# Shaping a minibinder against a glycine cleavage H protein

Our target is the glycine cleavage system H protein from Herpetosiphon aurantiacus, one of a family of small proteins that carry reaction intermediates on a lipoyl arm.

Here is the target: MSNVPHELLYTKEHEWVRIDGNSAVVGITEHAQRELGDVVFVELPDVGKSFEVGEPFGTVESVKAVSEIYAPLSGEITEINNEVVDSPELVNEDPYGEGWLAKFSFTTAPSGLLSAAEYERYINDEANK

The site centres on a strand surface bearing Val40, Phe41, Glu43 and Glu61. Beside it lie Asp38 and the turn from Ser62 to Val66, and to another side an acidic stretch from Val85 to Glu89.

And here is our 75-residue starting binder: DEEEKEKELYQTFILLFYRYRRRKKALGGDGDESEDTRLYKEYRERFLSARDDEEREEVIEEFARELFRRLLRLQ

This is the structural model for those sequences.
Amino acid sequence: MSNVPHELLYTKEHEWVRIDGNSAVVGITEHAQRELGDVVFVELPDVGKSFEVGEPFGTVESVKAVSEIYAPLSGEITEINNEVVDSPELVNEDPYGEGWLAKFSFTTAPSGLLSAAEYERYINDEANK
Amino acid sequence: DEEEKEKELYQTFILLFYRYRRRKKALGGDGDESEDTRLYKEYRERFLSARDDEEREEVIEEFARELFRRLLRLQ
Repeated sequence: MSNVPHELLYTKEHEWVRIDGNSAVVGITEHAQRELGDVVFVELPDVGKSFEVGEPFGTVESVKAVSEIYAPLSGEITEINNEVVDSPELVNEDPYGEGWLAKFSFTTAPSGLLSAAEYERYINDEANK
Repeated sequence: DEEEKEKELYQTFILLFYRYRRRKKALGGDGDESEDTRLYKEYRERFLSARDDEEREEVIEEFARELFRRLLRLQ
């Protein structure tokens, strides 16, 4: 059973979101990092670039796969995690903490994000298929 | 097709770096993570800019030789 923090919101593409006012911190879930295997490289956008919900904003490259990371909300990049760029294994080791990827600012309230319970049900349903 | 071959070569490129990082750690290599990332990005850019599979293979071979040299310096 994957760790799914209750205070976060989630996407079906396995991103997590921590919302604080009009700011959001985004990363990939513990479930996602387990499926990817060992991460060797993370590519993130320049600060100041804007994305619409569902648009890829970064890339994770692992021994098993190359996967895009999708914006969970529409907004502008305000910060990237340079520690992950230098130490990609943080995505595997601490996905909800030091493994965060980017911070967004937004003006339109995000919608369509899953609660922890909804995300747990979603990944359990995928496992039974 | 050529896109499938490029994908296979890129996975080979990724695995070279992965194996290097593991071997470096096993040999007691220290915190050169920023330099490792810079090196990976340099060769990655060359790989992605290559015009055909022959050039991609040359990038892979050069990368492998450079990674091997770095491992030798740790011994």

It meets the site with its first two helices. Each trial modifies the best design so far, which we call the incumbent. Every structure and every change in binding you meet here comes from prediction, not from measurement.

## The rim and the Val40 patch

We begin with E45R. Applied to the starting design, it is predicted to favor binding. Neither glutamate nor arginine at this second-helix position holds a steady contact with the target, so the benefit may come from reversing a charge near an acidic surface. Elsewhere, the binder's Phe17 settles against target Val40, and its Thr37 trades packing on Val85 for a hydrogen bond to Asp86. We carry E45R forward.

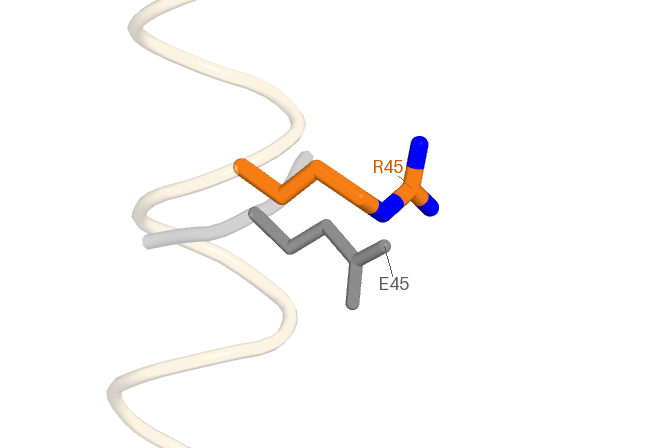
E45R, with no target residue near enough to draw; close-ups show old side chains in gray, new ones in orange and target residues in blue. Each close-up shows one of several predicted models, with close polar atoms joined by dashes; a bond that most other predictions lack is treated as absent in the text.

Now I14V. Next to the incumbent, this variant is predicted to bind far worse. The binder's Ile14, on the first helix, rests against target Val40, and with valine there the complex has no reliable pose. One methyl group seems to matter greatly to the fit. We keep isoleucine.

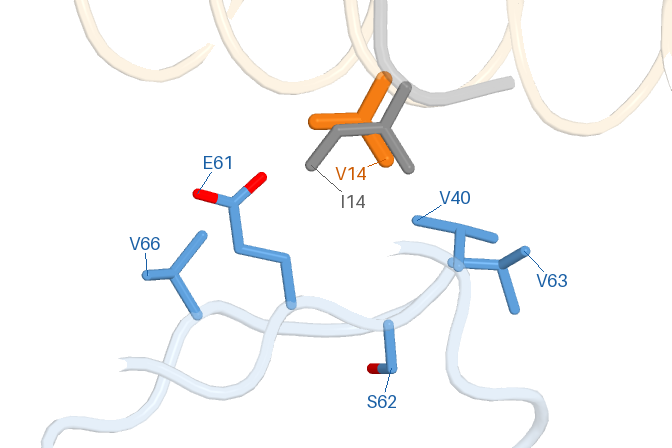
I14V beside target Val40, Glu61, Ser62, Val63 and Val66.

With E33K applied, binding to the target is presumably enhanced. The old glutamate, on the second helix, lay against target Asp86, acid beside acid. The lysine makes a hydrogen bond to Ser87 and a salt bridge with Glu89, although the binder's Ser34 loses its bond to Asp86. Turning likely repulsion into attraction would explain the gain, and E33K joins the incumbent.

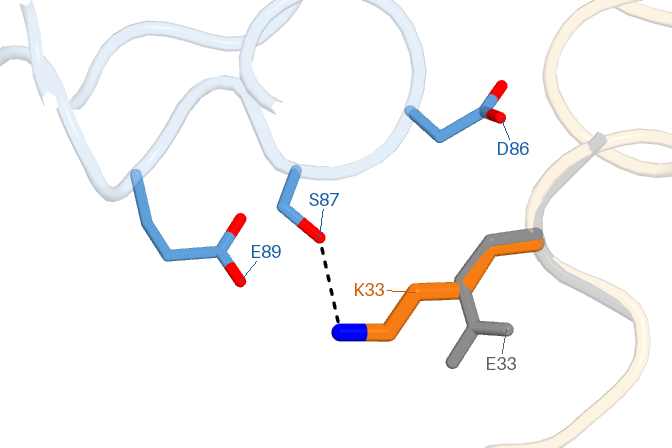
E33K with target Asp86, Ser87 and Glu89.

## Around Glu61 and Asp86

A quick look at Y10F, Q11R and K41R together: they seem to hurt predicted binding badly. On the first helix, Phe10 still touches target Glu61 and Val66 but lacks the hydroxyl that bonded to Glu61. Arg11 finds no steady partner, where glutamine bonded to the backbone of Ser62 and Val63. On the second helix, Arg41 stays on target Phe41 and adds a salt bridge with Glu43. The binder's Phe17 also leaves Val40, and its Thr37 loses a bond to Asp86. We cannot single out a culprit, and none of the three stays.

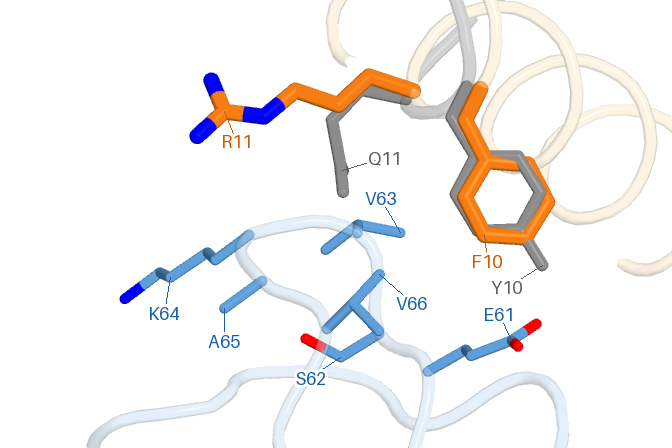
Y10F and Q11R along target residues Glu61 to Val66.

Applied to the incumbent, S34K is computed to be about neutral for binding. The second-helix serine only grazes target Asp86, while lysine forms a salt bridge with it. Meanwhile the binder's Thr37 loses its hydrogen bond to the Val85 backbone, so the changes may cancel. Serine remains.

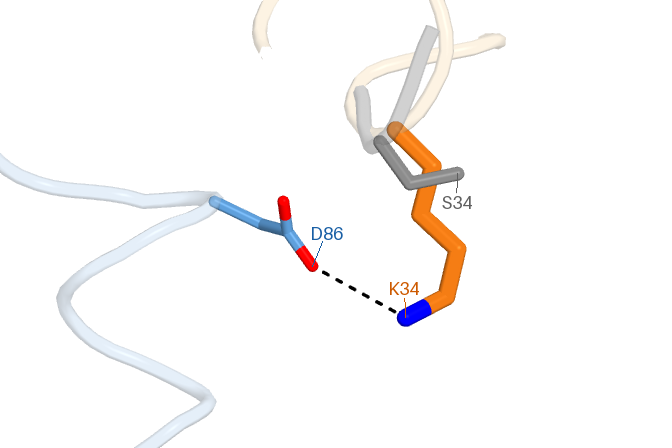
S34K beside target Asp86.

Compared with the incumbent, the I14L variant is expected to bind worse. Leucine keeps the contact with target Val40 and also reaches Glu61 and Ser62. The binder's Ser34 regains its bond to Asp86, while its Arg44 stops packing against Glu61. So touching more residues need not help. Since valine also fared poorly, I infer that both the size and the branching of isoleucine suit this spot, and it stays.

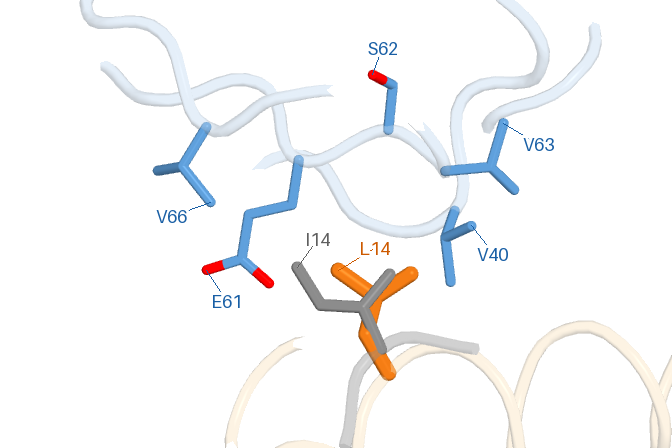
I14L among target Val40, Glu61, Ser62, Val63 and Val66.

With Y40I in place, predicted binding is sharply reduced. The binder's Tyr40, on the second helix, does two jobs: it lies against target Phe41 and hydrogen-bonds to Glu61. Isoleucine manages only the first, and the binder's Arg44 loses its packing on Glu61 too. A ring tipped with a hydroxyl appears well matched to this mixed surface, so we retain tyrosine.

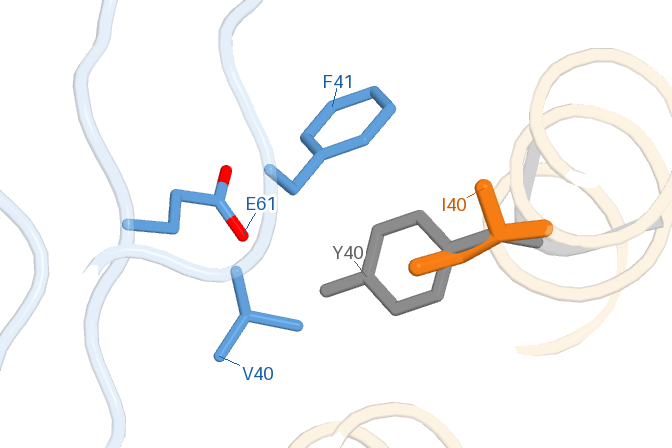
Y40I with target Val40, Phe41 and Glu61.

Taken together, Y10H, I14T and K41R seem to hurt binding in the model. His10 preserves tyrosine's contacts with target Glu61 and Val66. Thr14 still touches Val40 and adds a hydrogen bond to Glu61. Arg41 stays on Phe41 and pairs with Glu43, but the binder's Arg44 loses its own bridge to that acid. Binder Ser34 gains a bond to Asp86 as Thr37 loses one to Val85. Giving up Ile14 is a plausible cost, though this trial does not isolate it. The incumbent stands.

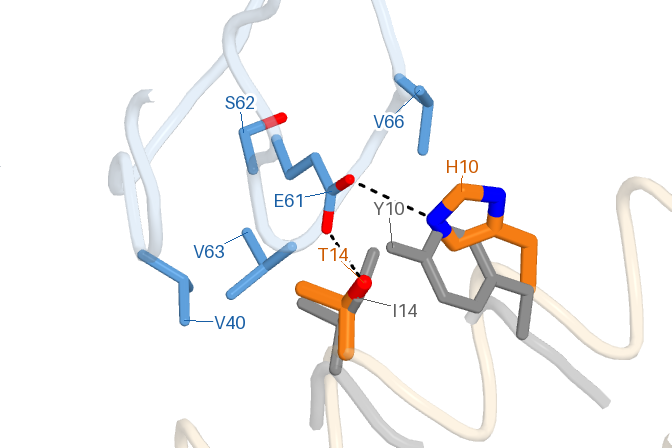
I14T and Y10H near target Val40, Glu61, Ser62, Val63 and Val66.

## The aromatic positions and their neighbors

Applied as a set, F17R, Y40L and K41D strongly disfavor predicted binding. In the incumbent, Phe17 covers target Val40, Tyr40 and Lys41 lean on target Phe41, and Tyr40 bonds to Glu61. The variant has no dependable pose to inspect. It removes two rings and brings an acid toward an acidic surface, any of which could contribute. We discard all three.

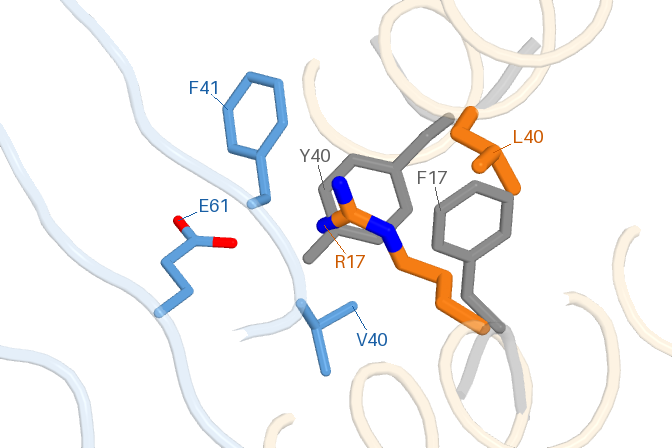
F17R and Y40L with target Val40, Phe41 and Glu61.

Next to the incumbent, the Y10W variant is modelled as binding far worse. The binder's tyrosine fits against target Glu61 and Val66 and bonds to the glutamate. With tryptophan, no convincing arrangement emerges, perhaps because the double ring is too bulky. We leave it behind.

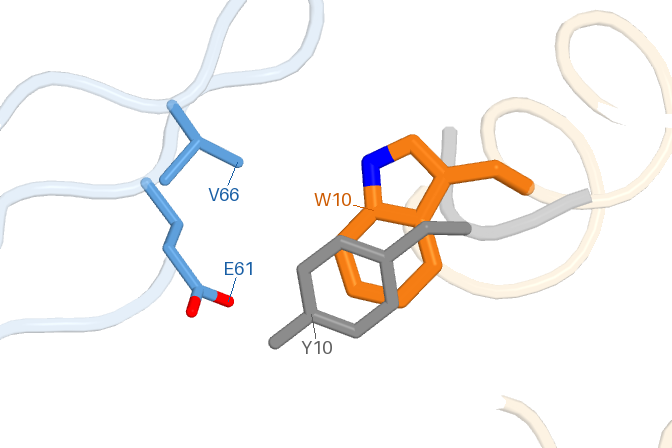
Y10W beside target Glu61 and Val66.

With T37I applied, binding is presumably maintained. This second-helix threonine hydrogen-bonds to target Asp86 and the Val85 backbone. Isoleucine instead nestles against Val85, Asp86 and Pro88, while the binder's Ser34 picks up a bond to Asp86. Polar and nonpolar solutions appear roughly equivalent here. With no clear gain, threonine stays.

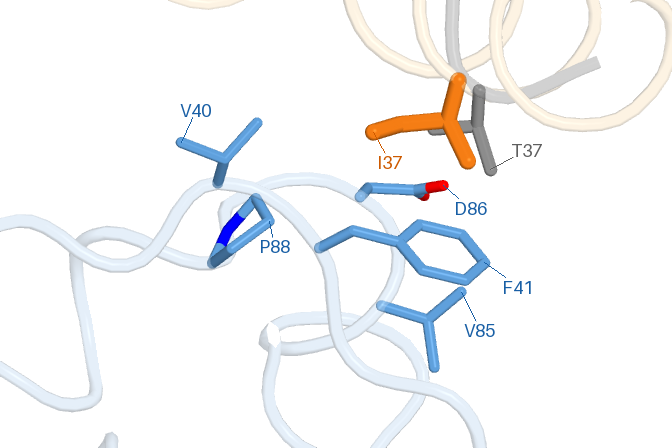
T37I among target Val40, Phe41, Val85, Asp86 and Pro88.

On to Y40E, which seems very damaging to predicted binding. The binder's tyrosine engaged target Phe41 and Glu61, and the glutamate variant cannot be placed with confidence. It probably suffers both from losing the ring and from putting a negative charge near Glu61. Tyr40 is kept.

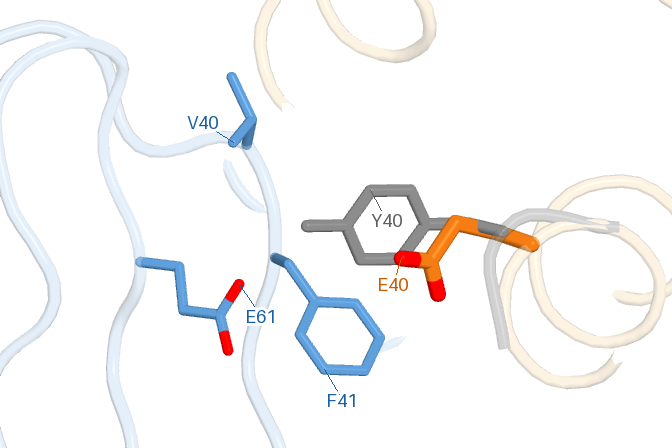
Y40E with target Val40, Phe41 and Glu61.

Applied together, I14V, Y18L and S34D are predicted to disfavor binding heavily. They alter the binder's Ile14 on target Val40, its Ser34 near Asp86, and its first-helix Tyr18, which bonds to Asp38 and lies across Asp38, Val40 and Val63. No trustworthy pose results. I14V did as much alone, so we learn little about the other two, and we adopt none.

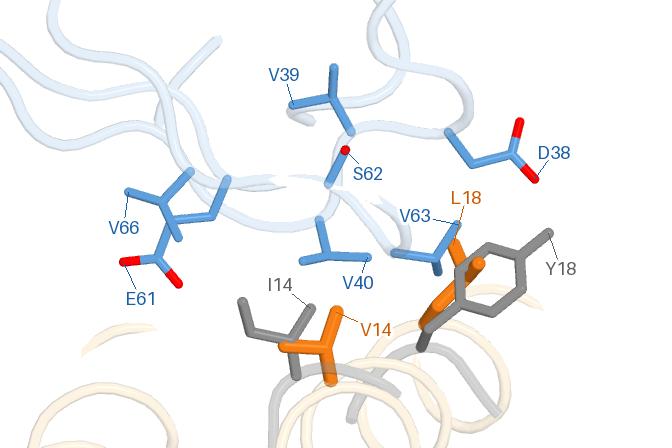
Y18L and I14V near target Asp38, Val40, Glu61 and Val63.

Set against the incumbent, the Y18R variant is expected to bind far worse. Arginine could in principle pair with target Asp38, yet the model finds no settled complex. The binder's tyrosine probably matters because it covers Val40 and Val63 while also bonding to the acid. Positive charge seems a poor substitute for that, and Tyr18 remains.

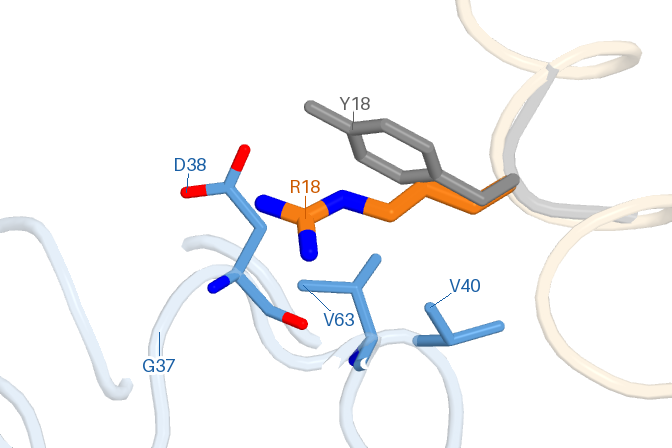
Y18R with target Gly37, Asp38, Val40 and Val63.

## The Val63 turn and the Pro88 edge

With Y10H, Q11L and L15N applied, binding is presumably enhanced. All three sit on the first helix. His10 touches target Val66 but gives up tyrosine's contacts with Glu61. Leu11 trades glutamine's backbone bonds for packing against Lys64 and Ala65. Asn15 touches Val63, as leucine did, and adds a hydrogen bond to its backbone. Elsewhere, binder Ile14 reaches Glu61, Ser34 bonds to Asp86, and Thr37 loses its bond to Val85.

Notice that positions 11 and 15 have in effect exchanged polar and nonpolar roles, which may fit the turn better. The credit belongs to the set, and all three substitutions enter the incumbent.

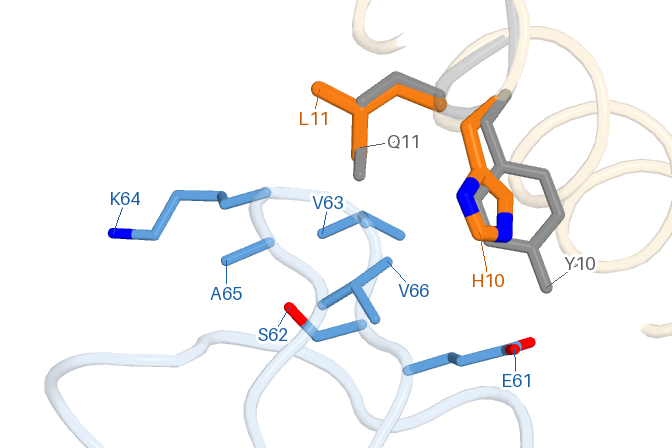
Q11L and Y10H along target residues Glu61 to Val66.

A quick look at F17Q, R21W and S34K: together they seem to hurt computed binding. Gln17 still touches target Val40. On the same helix, Trp21 lies on Val40 and Pro88, where arginine bonded to the Asp86 backbone. Lys34 merely rests against Asp86, without serine's hydrogen bond. The binder's Ile14, Thr37 and Tyr40 gain packing, but Lys33 loses its bond to Ser87 and Thr37 its bond to Asp86. The added packing may not repay those lost bonds. We keep the incumbent.

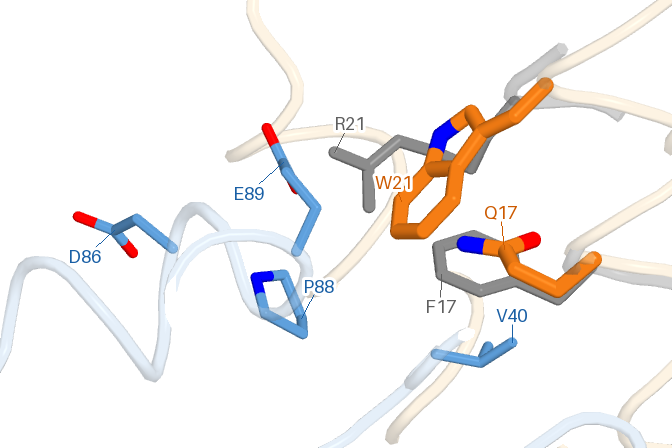
R21W and F17Q with target Val40, Asp86, Pro88 and Glu89.

## What this target wants

The best design carries Y10H, Q11L, L15N, E33K and E45R. It is predicted to bind far better than the start, with a confidently modelled interface.

Its sequence is: DEEEKEKELHLTFINLFYRYRRRKKALGGDGDKSEDTRLYKEYRRRFLSARDDEEREEVIEEFARELFRRLLRLQ

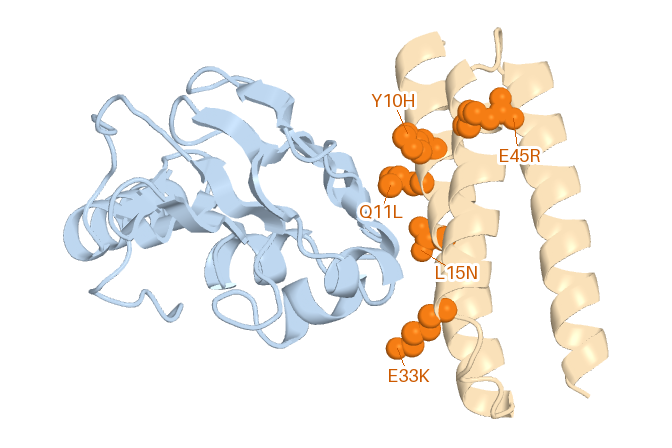
The final complex, with the target in pale blue, the binder in pale orange and side chains that differ from the start as orange spheres.

The predictions favor a core of three binder residues: Ile14 on target Val40, Tyr18 spanning Asp38, Val40 and Val63, and Tyr40 linking Phe41 with Glu61. Each tyrosine offers both a ring and a hydrogen bond. Binder Phe17, Lys41 and Arg44 surround this core, with Arg44 bridging to Glu43 and Glu61, though their separate contributions are untested.

At the target's turn, the predictions favor His10, Leu11 and Asn15 as a group, combining packing with a backbone hydrogen bond. On the rim they favor basic over acidic residues at binder positions 33 and 45. Binder Arg21, Ser34 and Thr37 bond to target Asp86, but position 34 also tolerates lysine and position 37 isoleucine.

What they discourage is reshaping Ile14, replacing either core tyrosine, or putting tryptophan at position 10. On this acidic target, positive charge appears useful at the edge, provided the close-fitting core stays intact.